A valine on a helix near the start of the target chain sat at the centre of this site, where both helices of a 71-residue minibinder and the loop between them converged. The target was the UPF0303 protein PATL70BA_2547. Every structure here was modelled, and every verdict on binding was predicted from those models rather than measured.

Target sequence: MTMKEKMTNLLNQEVVLQFDTFSNKMALEIGLLLVEEAEKENKPVTIDITRHNHQLFHVAMEGTSADNDTWVRRKSNVVNRFSHSSMYMSLKLEVKGGTMEEAYFLNSADFAAHGGSFPIRIKDTGVIGTITVSGLPSEQDHQMVVHVLSQYLKVGFDPITKVDI

Starting binder sequence: MTRAERDEELREEFERRFTALVLETLRRNARAAGIDDDDGDGDPPYTNAQASELLDEYFKLNAEYLAKRAQ

Predicted complex (target, then binder):
């Protein structure tokens, strides 16, 4: 799969995985599904769901540390800045070349273009928050979020919701 | 052709059709902005309205896929 095809697949995920509404209850349900997925795979992570500076769900699973909280913030800042998943921006930065500082004049201490943060996009409104996982390799953090969202939203187009990098 | 093979072909057709809509939207936006495929720009590839319409097309194509699969 070419880099352009991978980037298109990531954009397809953002189109398909939109919400009609996003409530505090939905954040709890999605957060608990992410915990369940991480436990099933024995892959400890930190999970954060935040809507416009209102943290709706946060858990630090056994084996994680404060460093994971820093990664959550840095990855979610990319989503809030660019309105795209942090995985998409990781590939876009790779194509553009350079660091976040060189390519976009953003402090890399505050912005990390690495997979695992995904926009909460409301149909006809736009991005209102982020769902973020930290603790696995870039692609695996991303895939955990997308996998759970696909199940939660009952999307039947599985090949589009996968990223093979 | 087995049932599993037919179902996979239907799924691949659905995927191709939806991906074509997304790619055409991206190409149209790139042309309108004077941007080519070298990705030097950094602008979002589609508007909120385009994203919403693409989601509507996704559900339309998914319904067609599911109807054919049920046959």
């Amino acid at each position: 799969m070419t880099m352009k095809e991978k980037m298109t697949n990531l954009l397809n995920q953002e189109v398909v995985l939109q919400f009609d509404t996003f409530s505090n209850k939905m954040a709890l349900e999605i957060g608990l599904l992410l915990v369940e997925e991480a436990e099933k795979e024995n892959k400890p992570v930190t999970i954060d769901i935040t809507r416009h500076n209102h943290q709706l769900f946060h858990v630090a699973m056994e084996g994680t540390s404060a460093d994971n909280d820093t990664w959550v913030r840095r990855k979610s800042n990319v989503v809030n800045r660019f309105s795209h998943s942090s995985m998409y921006m990781s590939l876009k930065l790779e194509v553009k070349g350079g660091t976040m500082e060189e390519a976009y004049f953003l402090n890399s201490a505050d912005f990390a273009a690495h997979g695992g943060s995904f926009p909460i996009r409301i149909k006809d409104t736009g991005v209102i928050g982020t769902i973020t996982v930290s603790g696995l390799p870039s692609e695996q953090d991303h895939q955990m979020v997308v996998h759970v969202l696909s199940q939660y939203l009952k999307v039947g187009f599985d090949p589009i919701t996968k990223v093979d990098i | 052709m087995t049932r599993a093979e037919r179902d996979e072909e239907l799924r691949e057709e659905f995927e191709r059709r939806f991906t074509a809509l997304v790619l055409e939207t991206l190409r149209r936006n790139a042309r309108a902005a004077g941007i080519d495929d070298d990705d030097g720009d950094g602008d979002p590839p589609y508007t909120n309205a385009q994203a919403s319409e693409l989601l509507d097309e996704y559900f339309k194509l998914n319904a067609e896929y599911l109807a054919k699969r049920a046959q």

That valine, V15, formed a nonpolar patch with target L11 and V16. The site also included a polar region around target Q18, R121, K123 and D124. Each design was compared with the parent sequence, meaning the best one up to that point.

The first design combined P45V and L54Y and ranked below the starting sequence. Binder loop residue P45 had rested on target L11 and H84, and L54, in helix 2, on target V15. The variant could not be placed reliably. Crowding by tyrosine and loss of proline's rigidity were both plausible causes.

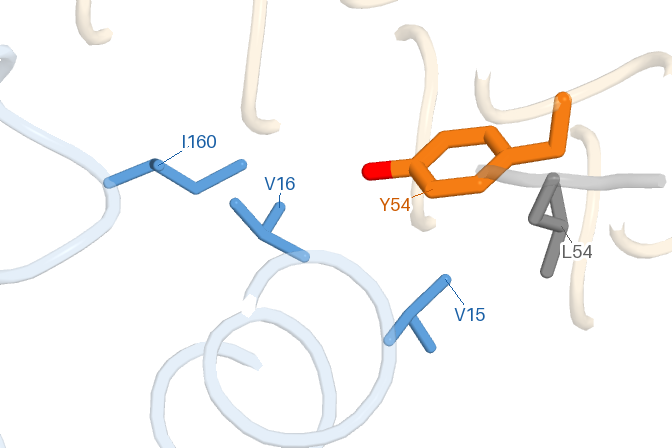
Binder L54Y near target V15, V16 and I160, with the old side chain gray, the new one orange and target residues blue. The close-ups each come from a single predicted structure, whose polar contacts are dashed; the discussion ignores those that don't recur across predictions.

With L23Y and Y58T, predicted binding was weaker. Binder L23, in helix 1, had lain against target T8, and Y58, in helix 2, against target V16. No dependable pose emerged, so added bulk at one position could not be distinguished from lost ring surface at the other.

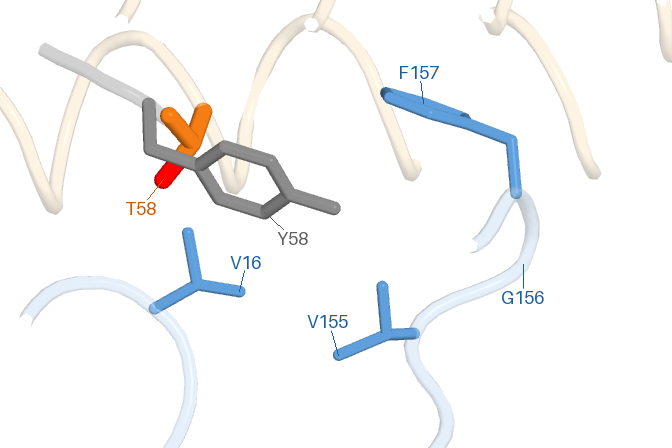
Binder Y58T near target V16, V155, G156 and F157.

The helix 2 substitutions N48D and L55V underperformed in silico. Binder N48 had hydrogen-bonded to target R121 and the T125 backbone, while L55 had covered target V16, Q18 and K123. Aspartate lacks asparagine's hydrogen-bond donor and valine has less reach than leucine, but an uncertain pose left both explanations tentative.

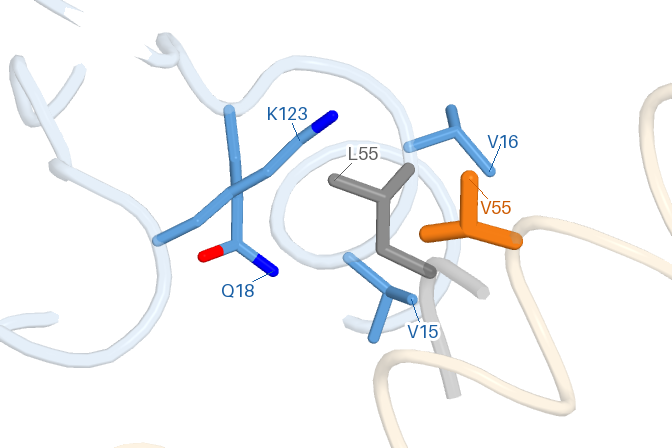
Binder L55V near target V15, V16, Q18 and K123.

F14A, alone in helix 1, scored below the parent sequence. The binder's ring had met target F157, and alanine presumably gave up that aromatic packing, although the variant had no trustworthy pose to confirm it.

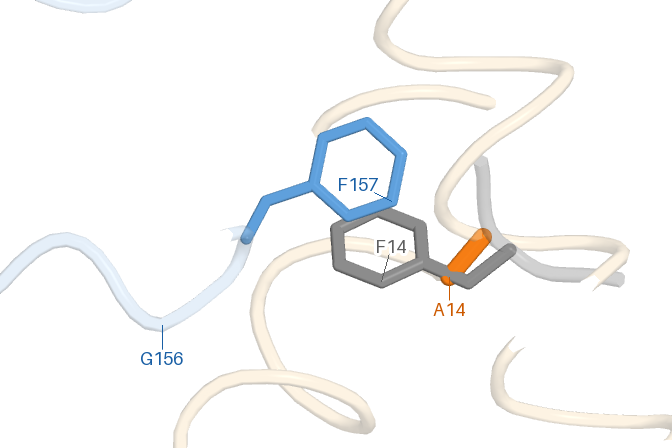
Binder F14A, overlaid on the earlier pose, near target G156 and F157.

A design carrying D38L and S52Q ranked lower. Binder loop residue D38 had no consistent partner, whereas S52, in helix 2, had hydrogen-bonded to target D124. Glutamine may have been too long for that close approach, but the pose was unresolved and D38L could have contributed.

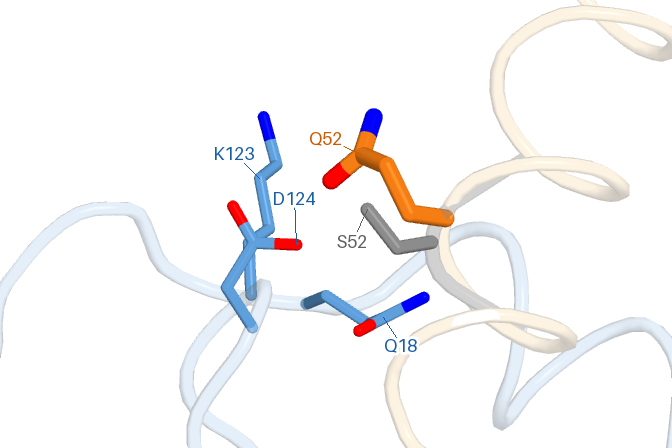
Binder S52Q near target Q18, K123 and D124.

Pairing F18L with Y65I weakened predicted binding. From helix 1, binder F18 had spanned target N12, V15, V16 and I160, while Y65, in helix 2, made no lasting contact. The smaller side chain at 18 was the likelier cause, though the complex was too uncertain to inspect.

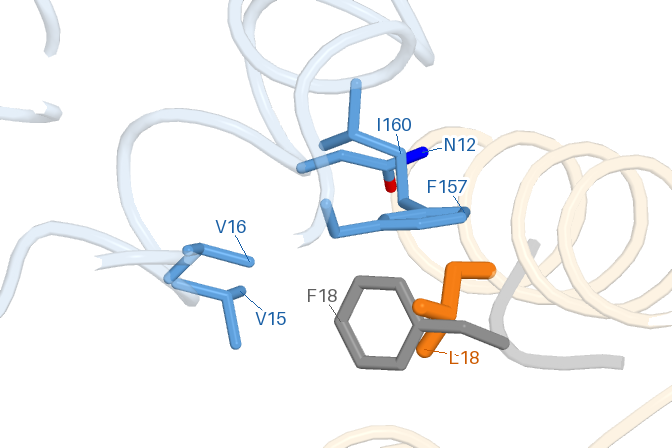
Binder F18L, overlaid on the earlier pose, near target N12, V15, V16, F157 and I160.

The loop substitutions D37P and Y46P outperformed the parent sequence in silico by a wide margin, and both were carried forward. Binder P37 kept the backbone hydrogen bond to target K4, and P46 kept tyrosine's contact with target L11 but not V15. Binder S52 gained a hydrogen bond to the target D124 backbone as N48 lost its bond to target T125. These modest shifts did not explain so large a gain. Proline restricts backbone motion, so one or both substitutions may have held the loop nearer its bound shape.

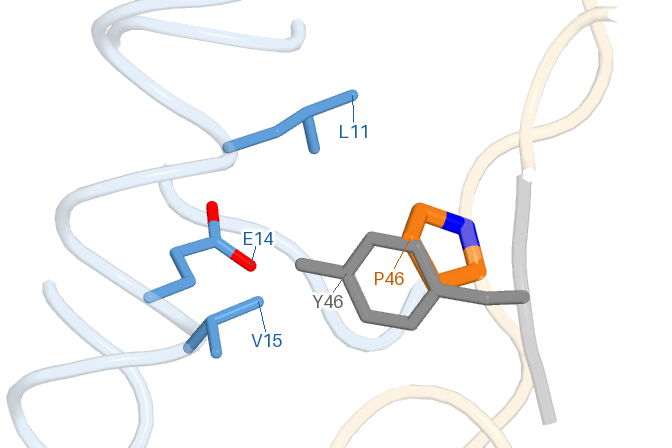
Binder Y46P near target L11, E14 and V15.

R11F in helix 1 and A51Q in helix 2 ranked worse than this new parent sequence. Binder F11 reached target F157, where arginine had by then no regular contact. Q51 kept alanine's backbone hydrogen bond to target Q18 and leaned on target R121. However, binder N48 traded its R121 bond for one to the target T125 backbone, and the loop loosened its hold on target K4 and L11 while engaging Y88 and K92. The new contacts may have been worth less than those displaced.

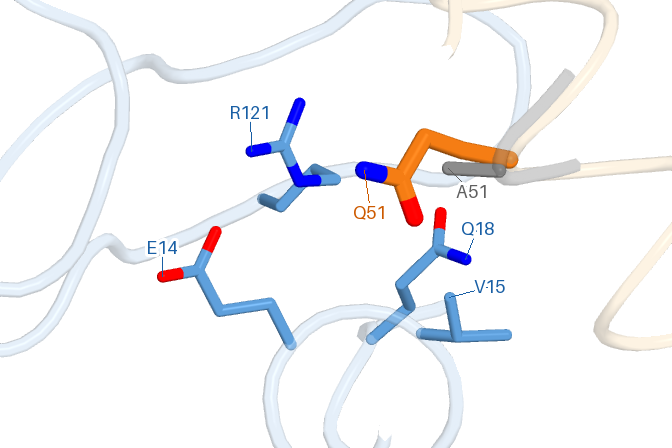
Binder A51Q near target E14, V15, Q18 and R121.

For F14I with L23A, both in helix 1, predicted binding was far weaker. Binder position 14 had no stable contact in either this parent sequence or the variant. Alanine at 23 lost leucine's packing on target T8, which binder V22 took up. That suggested a need for leucine's reach, although the pair did not isolate it.

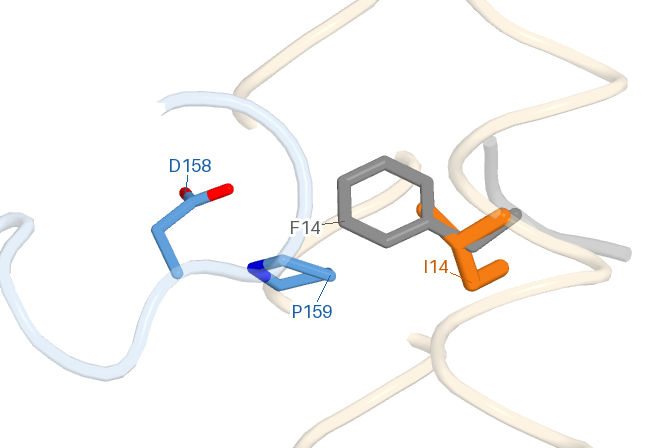
Binder F14I near target D158 and P159.

A design carrying G40D and F59R scored above the parent sequence and replaced it. Neither original residue had steadily engaged the target. In the binder loop, D40 only grazed target V95, while R59, in helix 2, formed a salt bridge with target D20. Binder S52 also exchanged its bond to the target D124 backbone for one to K123, and binder L55 slipped off target V15. The new charge pair was the most visible explanation, but it was not tested alone.

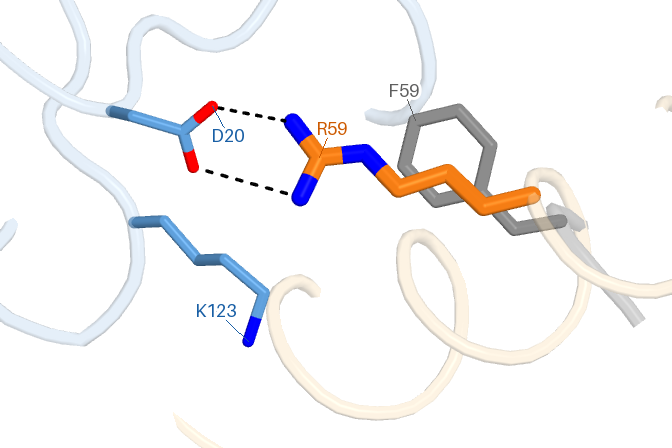
Binder F59R near target D20 and K123.

D39W together with Y58M ranked far lower. Binder loop position 39 merely brushed target K4 with either side chain. Binder Y58 had packed against target V16 and F157 and hydrogen-bonded to the backbone of G156 and F157. Methionine settled on target N12, V15 and V16 without those bonds, so losing tyrosine's ring and hydroxyl was the more probable cost.

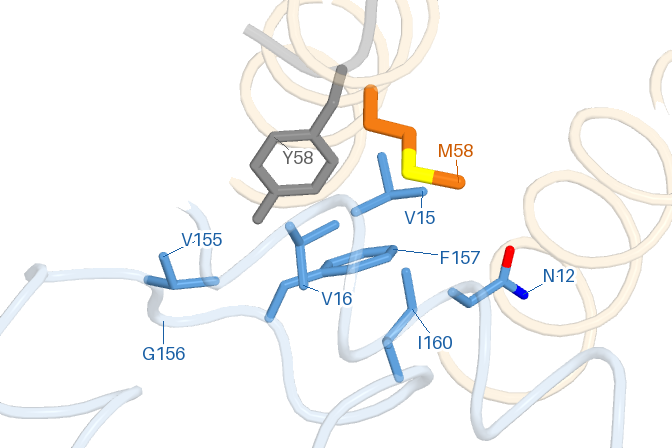
Binder Y58M near target N12, V15, V16, G156 and F157.

The helix 2 substitutions S52Q and L54F underperformed heavily in silico. Binder S52 had hydrogen-bonded to target K123 and D124, and L54 had sat on target V15. No credible pose resulted. Together with the earlier S52Q and L54Y designs, this suggested limited room at these positions, though each was only ever changed as part of a pair.

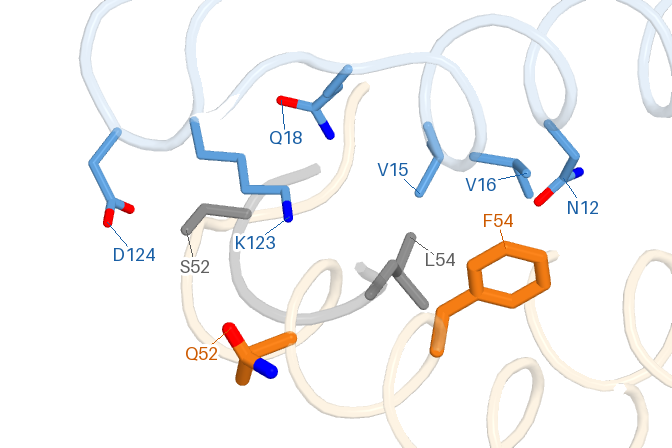
Binder L54F and S52Q near target V15, V16, Q18, K123 and D124.

A51Y, alone in helix 2, ranked higher and entered the parent sequence. Alanine had offered only a backbone hydrogen bond to target Q18. Tyrosine retained it, spread over target L11, E14, V15, Q18 and R121, and hydrogen-bonded to E14. The ring apparently filled unused space between the nonpolar patch and the polar region, which glutamine had not covered. Elsewhere, binder V22 and P46 gained packing on target L11 and N48 regained target T125, while contacts with target K4, H84 and G156 lapsed at binder P37, P45 and Y58.

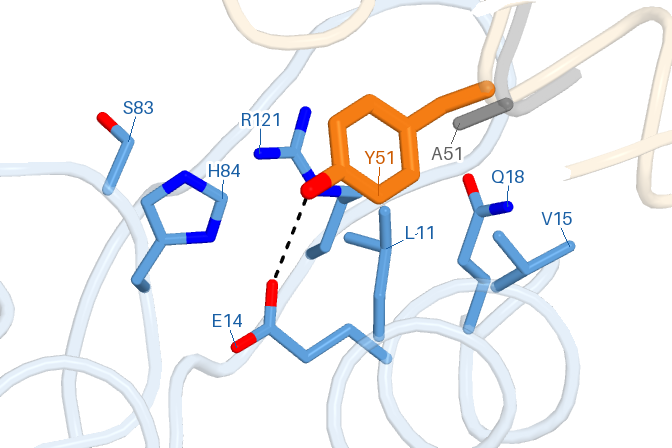
Binder A51Y near target L11, E14, V15, Q18 and R121.

With the loop substitutions D38E and D41L, predicted binding was essentially unchanged, and neither was kept. Binder position 38 bonded to target K4 through its backbone, which glutamate did equally well. Binder D41 had skimmed target M7, Y88, K92 and V95, and leucine's firmer contact with V95 brought no evident benefit.

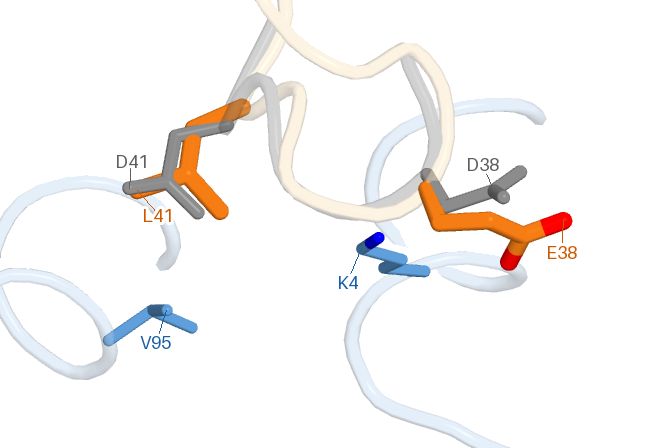
Binder D41L and D38E near target K4 and V95.

T19Y in helix 1 scored below the parent sequence. The binder's threonine had hydrogen-bonded to target N12, whereas tyrosine lay against target T8. Binder V22 moved from target L11 to N12, binder D43 lost its salt bridge with target K92, and binder R27 approached the similarly charged target K4. The larger ring may have nudged the helix out of position.

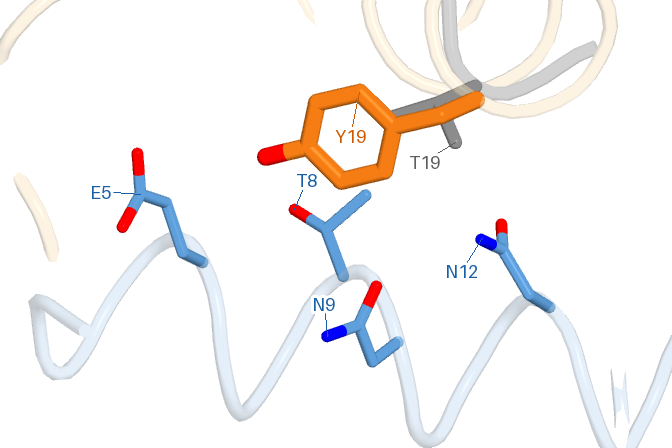
Binder T19Y near target E5, T8, N9 and N12.

Combining L23Q and Y51S gave a design that ranked worse. Binder Q23 scarcely reached target T8, and S51 kept only the backbone bond to target Q18. A hydroxyl without the ring seemingly could not replace tyrosine, consistent with A51Y, though the polar residue at 23 may have shared the cost.

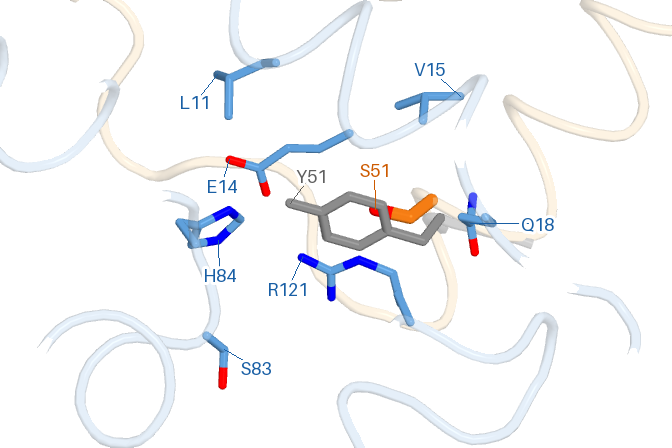
Binder Y51S near target L11, E14, V15, Q18 and R121.

E15V in helix 1 and D56E in helix 2 ranked about level with the parent sequence, which was retained. Binder position 15 touched target P159 either way, and binder E56 preserved the salt bridge to target K123. Both replacements appeared to do much the same job as before.

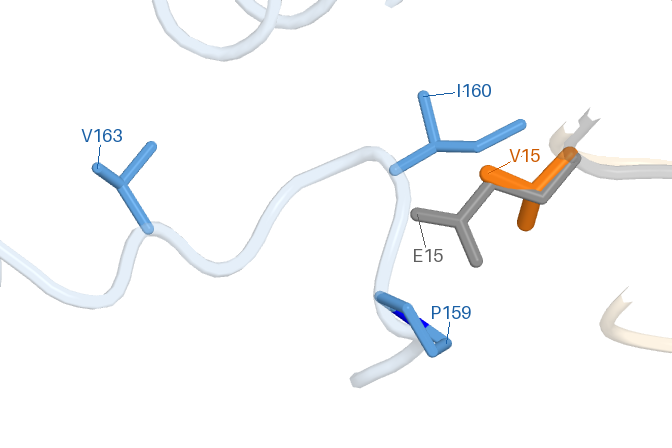
Binder E15V near target P159, I160 and V163.

F18S in helix 1 underperformed in silico. The binder's phenylalanine had covered target N12, V15 and V16, but serine made only glancing contact with N12. Binder T19 also lost its bond to target N12, and Y51 its contact with target L11. As F18L had hinted, this patch seemed to need a large nonpolar side chain.

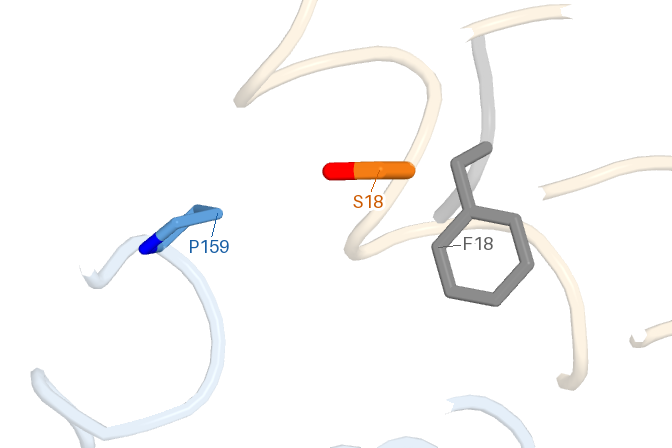
Binder F18S, with the old binder overlaid on the new pose and target P159 drawn.

The best design overall carried D37P, G40D, Y46P, A51Y and F59R. It ranked far better than the start and had a confidently modelled interface.

Final binder sequence: MTRAERDEELREEFERRFTALVLETLRRNARAAGIDPDDDDGDPPPTNAQYSELLDEYRKLNAEYLAKRAQ

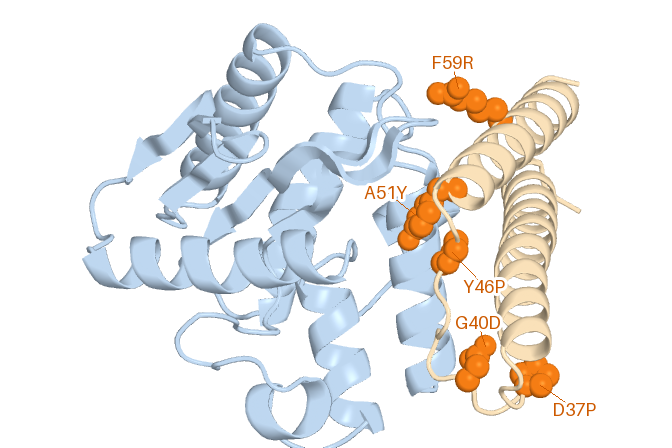
The final complex, with the target pale blue, the binder pale orange and side chains that differ from the start as orange spheres.

The predictions favored a binder that covered target L11, V15 and V16 with rings at binder F18, Y51 and Y58, supported by aliphatic V22, L26, L54 and L55, with L23 on target T8. Single substitutions supported F18, Y51 and the small polar T19, as well as F14 in the starting design. Around that core, the favored arrangement placed short hydrogen-bonding side chains at binder 48 and 52, an acid at 56 facing target K123 and arginine at 59 facing target D20. It also had loop prolines at 37 and 46, though all these preferences rested on paired substitutions. The changes to avoid, by the same predictions, were removing the core rings, replacing binder L23, and adding bulk at binder 19, 52 or 54.